The target is a C1q domain-containing protein from Streptomyces, possibly a single domain of it: MTAVDFPYWSPRDLADAAKMNARVRDPLNQLANPARLAAAGVSTVKNVPDTGGFKTLAWDAVESSGGWTNTPDTFTVPTTGTYFVTGDFTALSPKDITRRPALVLTVVAQTGQGEKEWLRSYNSVIIPGTYLTCSLRGVVHATRGDRVSLRAFAVPGTGEWEVSAGSRTSSQLNHFSAVLLGGPA

The starting design is an 89-residue minibinder: HSDDDIDEMMKKLQEVLKRAKKQFEKLEEAFESKDPAAFWIALQKIKKALADYRKSKEKMIELVNRQQEEQQRRFEDAFDDDERRRRHH

The predicted pose of the binder on its target:
Amino acid sequence: MTAVDFPYWSPRDLADAAKMNARVRDPLNQLANPARLAAAGVSTVKNVPDTGGFKTLAWDAVESSGGWTNTPDTFTVPTTGTYFVTGDFTALSPKDITRRPALVLTVVAQTGQGEKEWLRSYNSVIIPGTYLTCSLRGVVHATRGDRVSLRAFAVPGTGEWEVSAGSRTSSQLNHFSAVLLGGPA
Amino acid sequence: HSDDDIDEMMKKLQEVLKRAKKQFEKLEEAFESKDPAAFWIALQKIKKALADYRKSKEKMIELVNRQQEEQQRRFEDAFDDDERRRRHH
């Protein structure tokens, strides 16, 4: 099912309850009670090595409404449309650095046209051995059935990032959300 | 800052939908009571709210895209500085 802006209709169209439901009630309900997803905590994520490759984030708690089909690390889009996406991932920077440590957070999707990177965010530290939250916010077009994940990547040669036991379970420090805004931009 | 602006736009989108939902309740009441004037008025207010929603959504998309472009530029600047240091020792 595709999320859309409301269709145009005239007063004469209002004599039909089926048209009223299809053109007014259903689109309004979709927007007022949008499909939404919230994931929190990353207890199984211990580190992000700087040797290449992505670390796909598996989430401790996933709550959703509006038809999302979820595993701990993969979320299937229920409705084609425009989504507002947010995420945070927190890790402890390396203590011994020869270069400024940097962490990349991405939103990737497996689509009918192959894997696509929807969003990317980066952050780096000035003071080694301190916590850093890498955050992203964006608006994406998603198609029903797209399979979405977050991945973390330490920039090669900038040191391995650790995820402390104290931070891994925090919903404020580690979360991902998506909310349906409506049809295609 | 720009994060606060995006949060404000999200609140505006939800406020517009709440207004539309209140007018939908009036639309249903007018339909059940067979009041075509009240029905038309509620419908026009719903149409207005949805136009406001589209406009606000477009503004939010623009703000988010601008924020993403700025973030990418800051990263590229930091990476270029780091490469320059490595080359000079």

The site has a helical part, lined by target Met20, Val24, Leu28 and Leu31, and a part made largely of strands, where Phe84 and Val139 lie among polar residues such as Ser121 and Arg137. The binder lays two helices across them. All structures and binding effects described here come from computation, not from experiment. Each candidate changes the reference, the best binder design so far, and its changes are carried forward only if it comes out ahead.

The first candidate carries His88Leu, at a position in the binder's tail with no lasting target contact. The change is predicted to be neutral. Leucine finds no partner either, which probably explains the indifference.

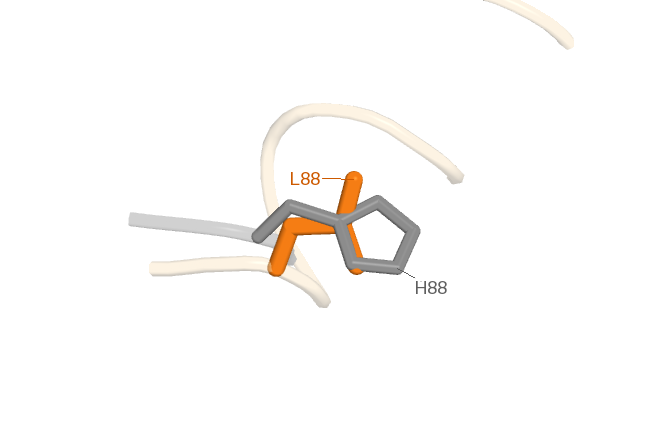
His88Leu is shown with the old side chain gray and the new one orange; target residues, blue in the close-ups, are too distant to appear here. Only one of the repeated predictions is pictured each time, with dashes for its possible hydrogen bonds; the description keeps to bonds found in a majority of the models.

Lys21Gln in the first helix and Gln67Tyr in the second replace residues that do not engage the target. The pair comes out ahead in the prediction and becomes the reference. The binder shifts, and its Tyr67 lies against target Arg137 and hydrogen-bonds to the backbone of Ser135, while binder Gln21 only grazes target Ala32. Tyrosine, offering both a flat ring and a hydroxyl, is the likelier contributor, but the changes are not tested apart.

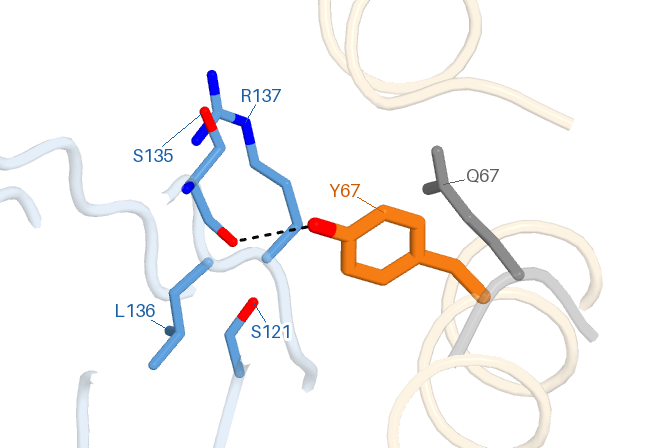
Gln67Tyr is shown with target Ser121, Ser135, Leu136 and Arg137.

Gln72Asp alters another second-helix residue without a steady partner. It is predicted to be beneficial and is kept. The aspartate forms a salt bridge with target Arg120, a plausible source of the gain, although the binder's packing around target Leu28 also rearranges.

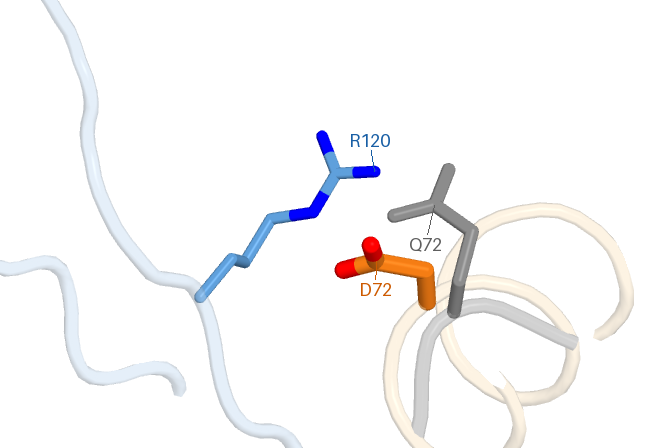
Gln72Asp is shown with target Arg120.

Met60Leu changes a second-helix residue that rests on target Phe84 and Leu181. The predicted effect is neutral. Leucine keeps Phe84 and gives up Leu181, suggesting that methionine's extra reach is dispensable.

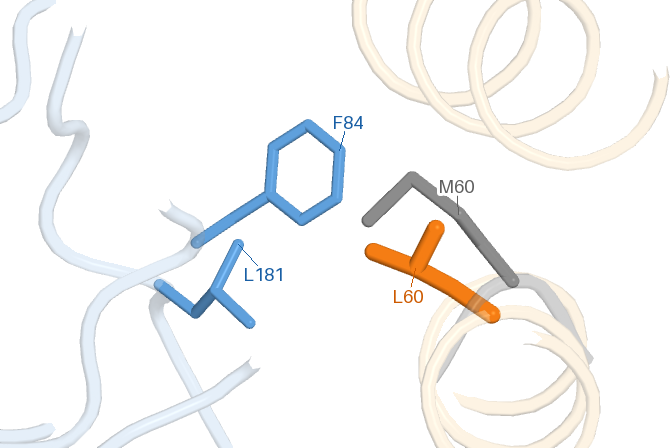
Met60Leu appears beside target Phe84 and Leu181.

Gln68Glu and Phe75Leu come together in the second helix. The glutamine touches target Leu119 and hydrogen-bonds to the backbone of Arg137; the phenylalanine covers target Val104, Arg120 and Tyr122. This candidate is expected to be a weaker binder. Glutamate bonds to the backbone of target Val139 instead, leucine falls short of Val104, and binder Asp72 loses its salt bridge. Either the added charge or the smaller hydrophobic surface could be responsible.

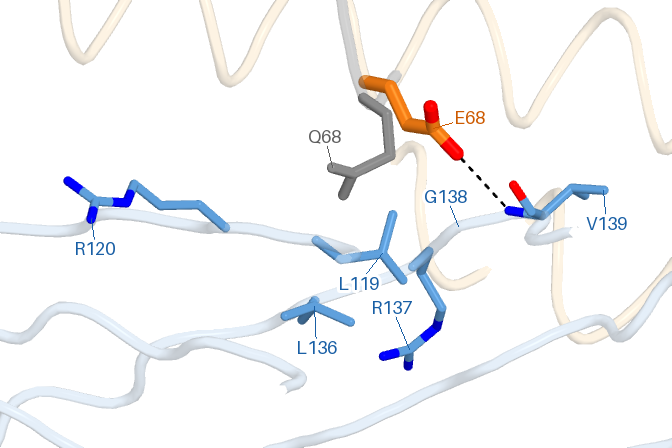
Gln68Glu is shown among target Leu119, Arg137, Gly138 and Val139.

Leu17Ile alters a first-helix contact with target Leu31 and Ala32, and the accompanying Gln71Ser replaces a second-helix residue that hydrogen-bonds to target Ser121 and the backbone of Tyr122. The pair comes out level in the prediction. Isoleucine keeps leucine's partners, whereas the short serine only brushes the target strand. The glutamine's hydrogen bonds may therefore contribute little, unless the changes offset each other.

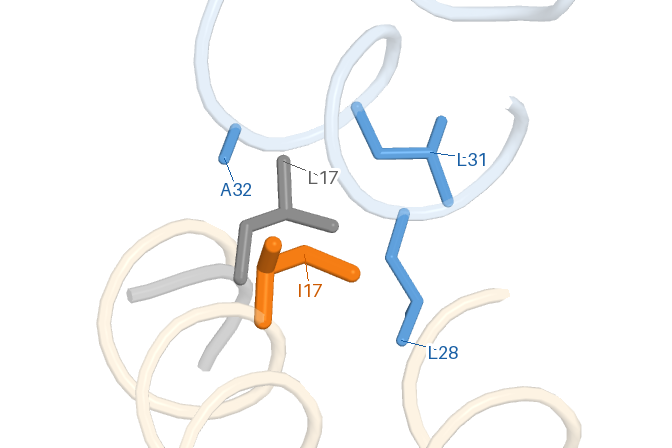
Leu17Ile is shown with target Leu28, Leu31 and Ala32.

Met10Ile and Gln21Asn both fall in the first helix, where the methionine spans target Phe84, Val179 and Leu181 and the glutamine now rests on target Leu28 and Ala32. The combination is predicted to be strongly deleterious. Isoleucine retains only Phe84, asparagine scarcely reaches Ala32, and binder Tyr67 and Gln71 lose their hydrogen bonds to the target backbone. Both replacements are shorter, so lost reach at either position may unseat the binder.

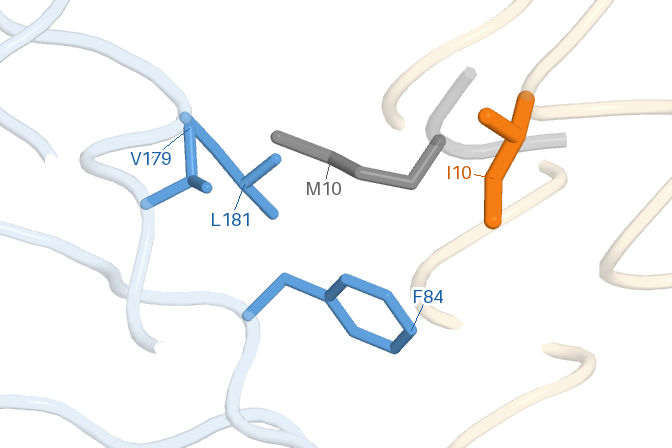
Met10Ile appears with target Phe84, Val179 and Leu181.

Val64Ala changes a second-helix residue seated against target Phe84, Gly138 and Val139. It comes out behind in the prediction. Alanine still meets Gly138 and Val139 but misses Phe84, so valine's methyl branches probably fill useful space beside that ring.

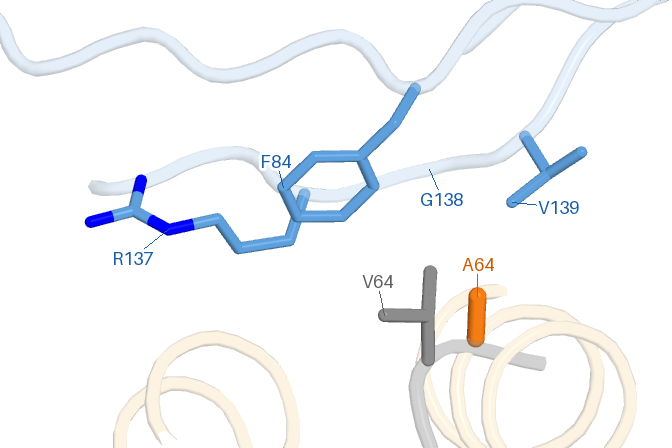
Val64Ala is shown with target Phe84, Arg137, Gly138 and Val139.

Phe75Lys replaces the ring lying on target Val104, Arg120 and Tyr122, while Arg86Glu reverses a positive charge in the binder's tail near target Arg99. The candidate is expected to be a much weaker binder. Glutamate does form a salt bridge with Arg99, but lysine holds only Tyr122. A reasonable inference is that an ion pair on a loop cannot repay the loss of aromatic packing, though neither change is isolated.

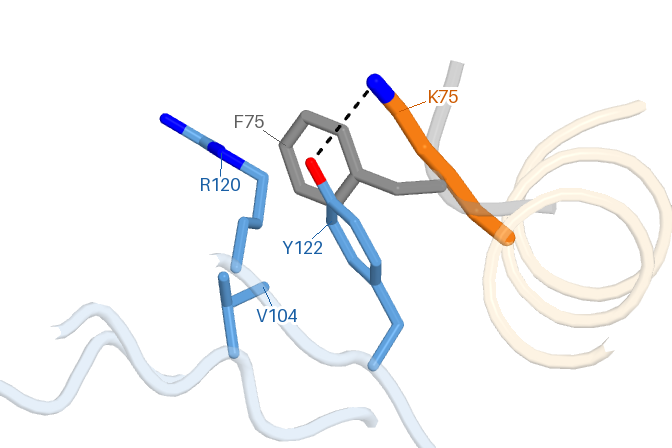
Phe75Lys is shown with target Val104, Arg120 and Tyr122.

Ala37Tyr, at a second-helix position with no regular partner, is combined with Val64Ile, at the contact with target Phe84, Gly138 and Val139. Together they are predicted to be deleterious. Tyrosine remains unengaged and isoleucine keeps valine's partners, but binder Met60, Gln68 and Asp72 lose their contacts with target Phe84, Leu119 and Arg120, respectively. Extra bulk at position 64 may nudge the helix away, although an effect of the tyrosine cannot be excluded.

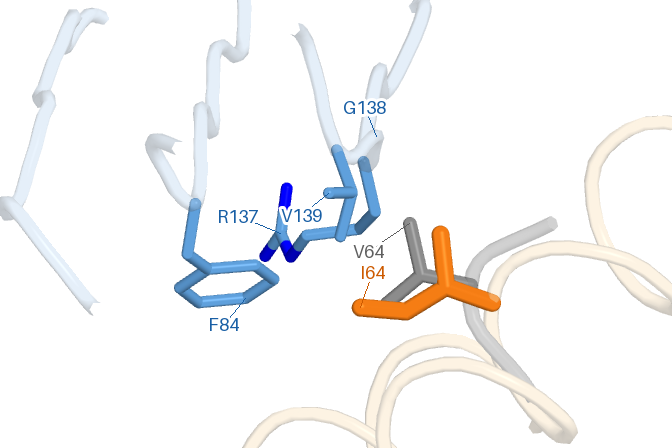
Val64Ile appears among target Phe84, Arg137, Gly138 and Val139.

Ile46Ala shortens a second-helix side chain that touches target Val24. The candidate falls behind in the prediction. Alanine makes no lasting contact, and the likely cost is less buried hydrophobic surface in the helical part of the site.

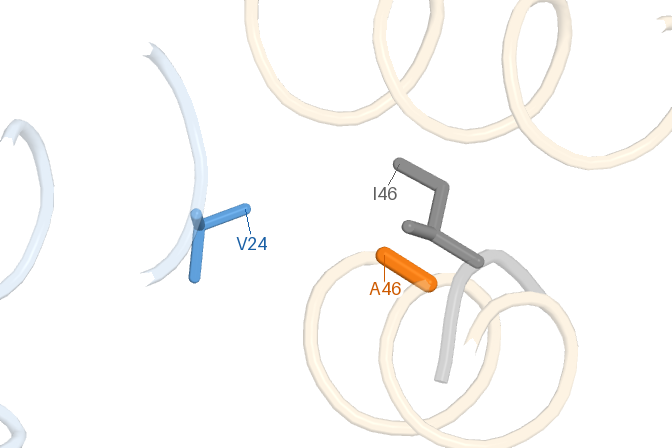
Ile46Ala is shown with target Val24.

Phe24Leu changes a first-helix residue lying against target Val24 and Arg25, and Lys34Gly changes a loop residue that stays clear of the target. The pair is predicted to be neutral. Leucine settles against target Arg25 and Leu28, and glycine gains no partner. An aliphatic side chain apparently can stand in for the ring here.

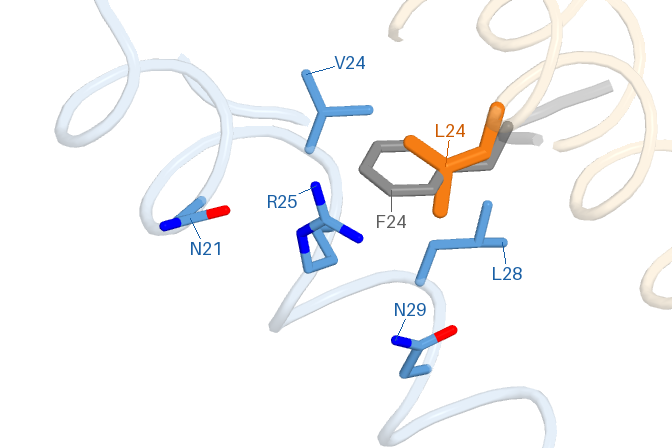
Phe24Leu is shown with target residues including Val24, Arg25 and Leu28.

Asp7Val and Gln71Trp are tried together. The first-helix aspartate forms a salt bridge with target Arg137, and the glutamine bonds to target Ser121 and Tyr122. This candidate comes out far behind in the prediction. Valine has no steady contact, tryptophan lies on target Tyr122 and Asn123, and the binder shifts. The lost ion pair, the bulk of the indole where serine was tolerated, or both may be the cause.

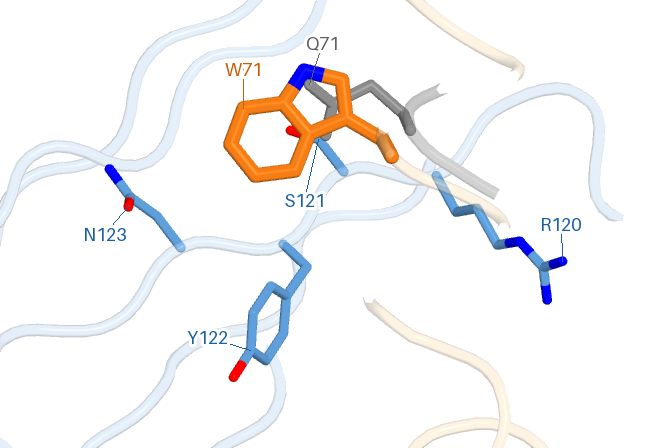
Gln71Trp appears with target Arg120, Ser121, Tyr122 and Asn123.

Arg86Lys revisits the tail residue near target Arg99. The prediction is essentially unchanged. Lysine leaves a positive charge beside the same arginine, so the electrostatics are presumably much as before.

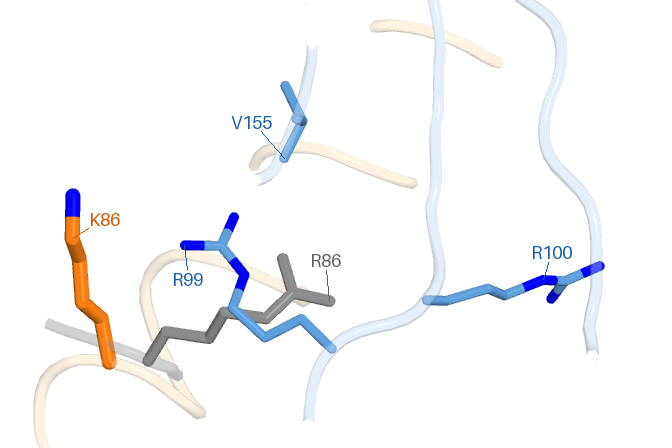
Arg86Lys is shown with target Arg99, Arg100 and Val155.

Tyr53Lys and Phe75Met replace second-helix rings, the former touching target Leu31 and the latter target Val104, Arg120 and Tyr122. The result is expected to be a much weaker binder. Lysine trades Leu31 for a hydrogen bond to the backbone of target Leu181, and methionine misses Val104. Flexible chains may substitute poorly for these rings, but this pair alone cannot apportion the loss.

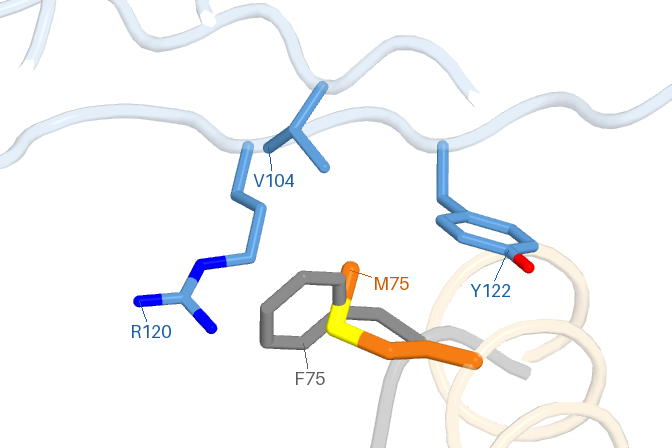
Phe75Met appears beside target Val104, Arg120 and Tyr122.

Asp3Val changes a first-helix residue that touches target Arg137 and lies near target Asp88. With it comes Gln68Arg, at the contact with target Leu119 and the Arg137 backbone. The pair is predicted to be beneficial and becomes the reference. Valine rests on target Ser135 and Arg137, while arginine keeps Leu119 and hydrogen-bonds to the backbone of target Arg120. Relief of repulsion from Asp88 and the new contacts could each help, apparently enough to outweigh the loss of binder Asp72's salt bridge.

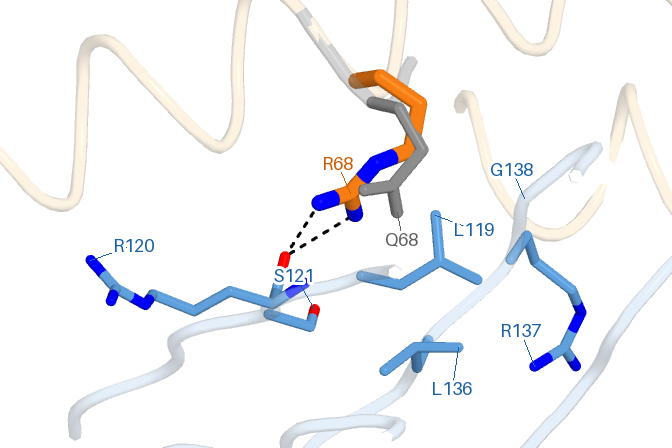
Gln68Arg is shown with target residues including Leu119, Arg120 and Arg137.

Phe24Leu returns alongside Leu43Trp. The phenylalanine now touches target Val24, Arg25 and Leu28, and the second-helix leucine only skims Val24. The candidate draws level in the prediction. Binder Leu24 lets go of target Val24 as Trp43 takes it up, so the packing seems redistributed with little net gain.

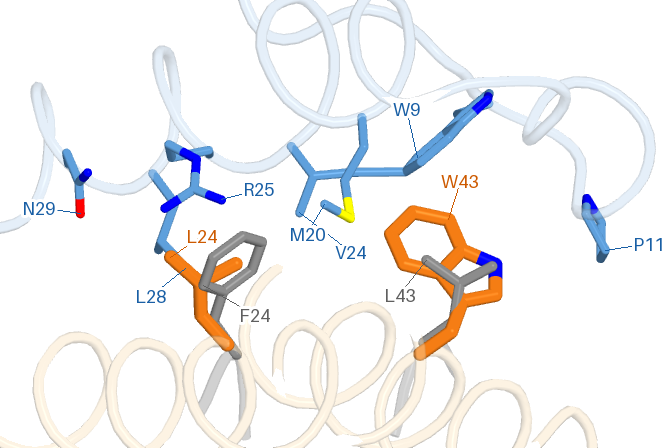
Phe24Leu and Leu43Trp appear with target residues including Trp9, Met20, Val24, Arg25 and Leu28.

Tyr53Lys is now made alone, again replacing the ring against target Leu31. It is predicted to be deleterious. Lysine makes only glancing contact with target Leu31 and Leu181, and binder Ile46 parts from target Val24, which supports a packing role for the tyrosine. The larger loss when Phe75Met accompanies this change suggests that binder Phe75 matters too, although the references differ.

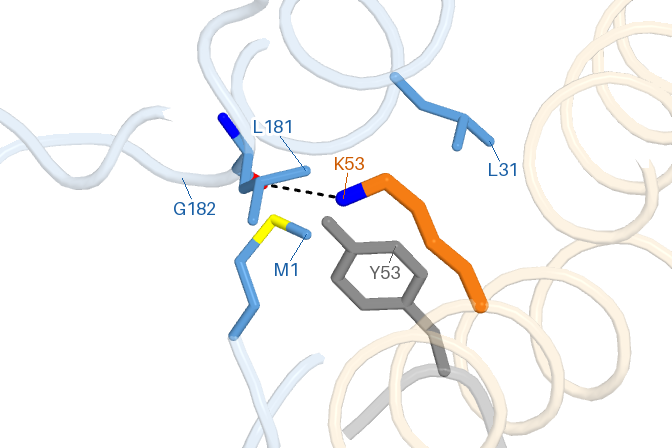
Tyr53Lys is shown with target Met1, Leu31, Leu181 and Gly182.

The best design overall carries Asp3Val, Lys21Gln, Gln67Tyr, Gln68Arg and Gln72Asp. It comes out far ahead of the start in the prediction, and its interface is modelled with confidence. Its sequence is: HSVDDIDEMMKKLQEVLKRAQKQFEKLEEAFESKDPAAFWIALQKIKKALADYRKSKEKMIELVNRYREEQDRRFEDAFDDDERRRRHH

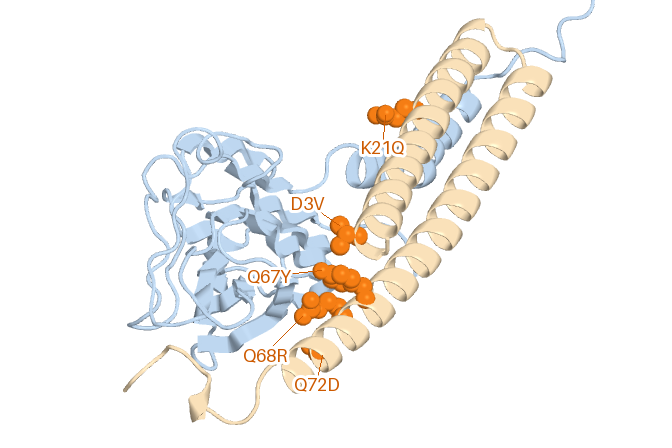
The final complex is shown with the target pale blue, the binder pale orange and the side chains that differ from the start as orange spheres.

The predictions favor a binder that maintains hydrophobic packing across both parts of the site. On the target's helices, that means large side chains such as binder Ile46 against Val24 and binder Tyr53 against Leu31. At target Phe84, valine suits binder position 64 better than alanine and perhaps better than isoleucine. Paired changes also argue, less directly, for a long nonpolar Met10 against Phe84, an aromatic Phe75 reaching target Val104, and an acidic Asp7 facing target Arg137.

The predicted gains gather along the target's strands, near Arg120, Ser135 and Arg137. They come with binder Tyr67, introduced alongside Gln21; with a nonpolar Val3 and a long, hydrogen-bonding Arg68, introduced together; and with Asp72, which helps on its own although its salt bridge does not persist in the final model. Binder positions 17, 24, 43 and 60 accept the other hydrophobic residues tried, and the tail offers no demonstrated gain. The predictions disfavor shortening the main packing residues or exchanging their rings for lysine, even when a new salt bridge or hydrogen bond appears in return.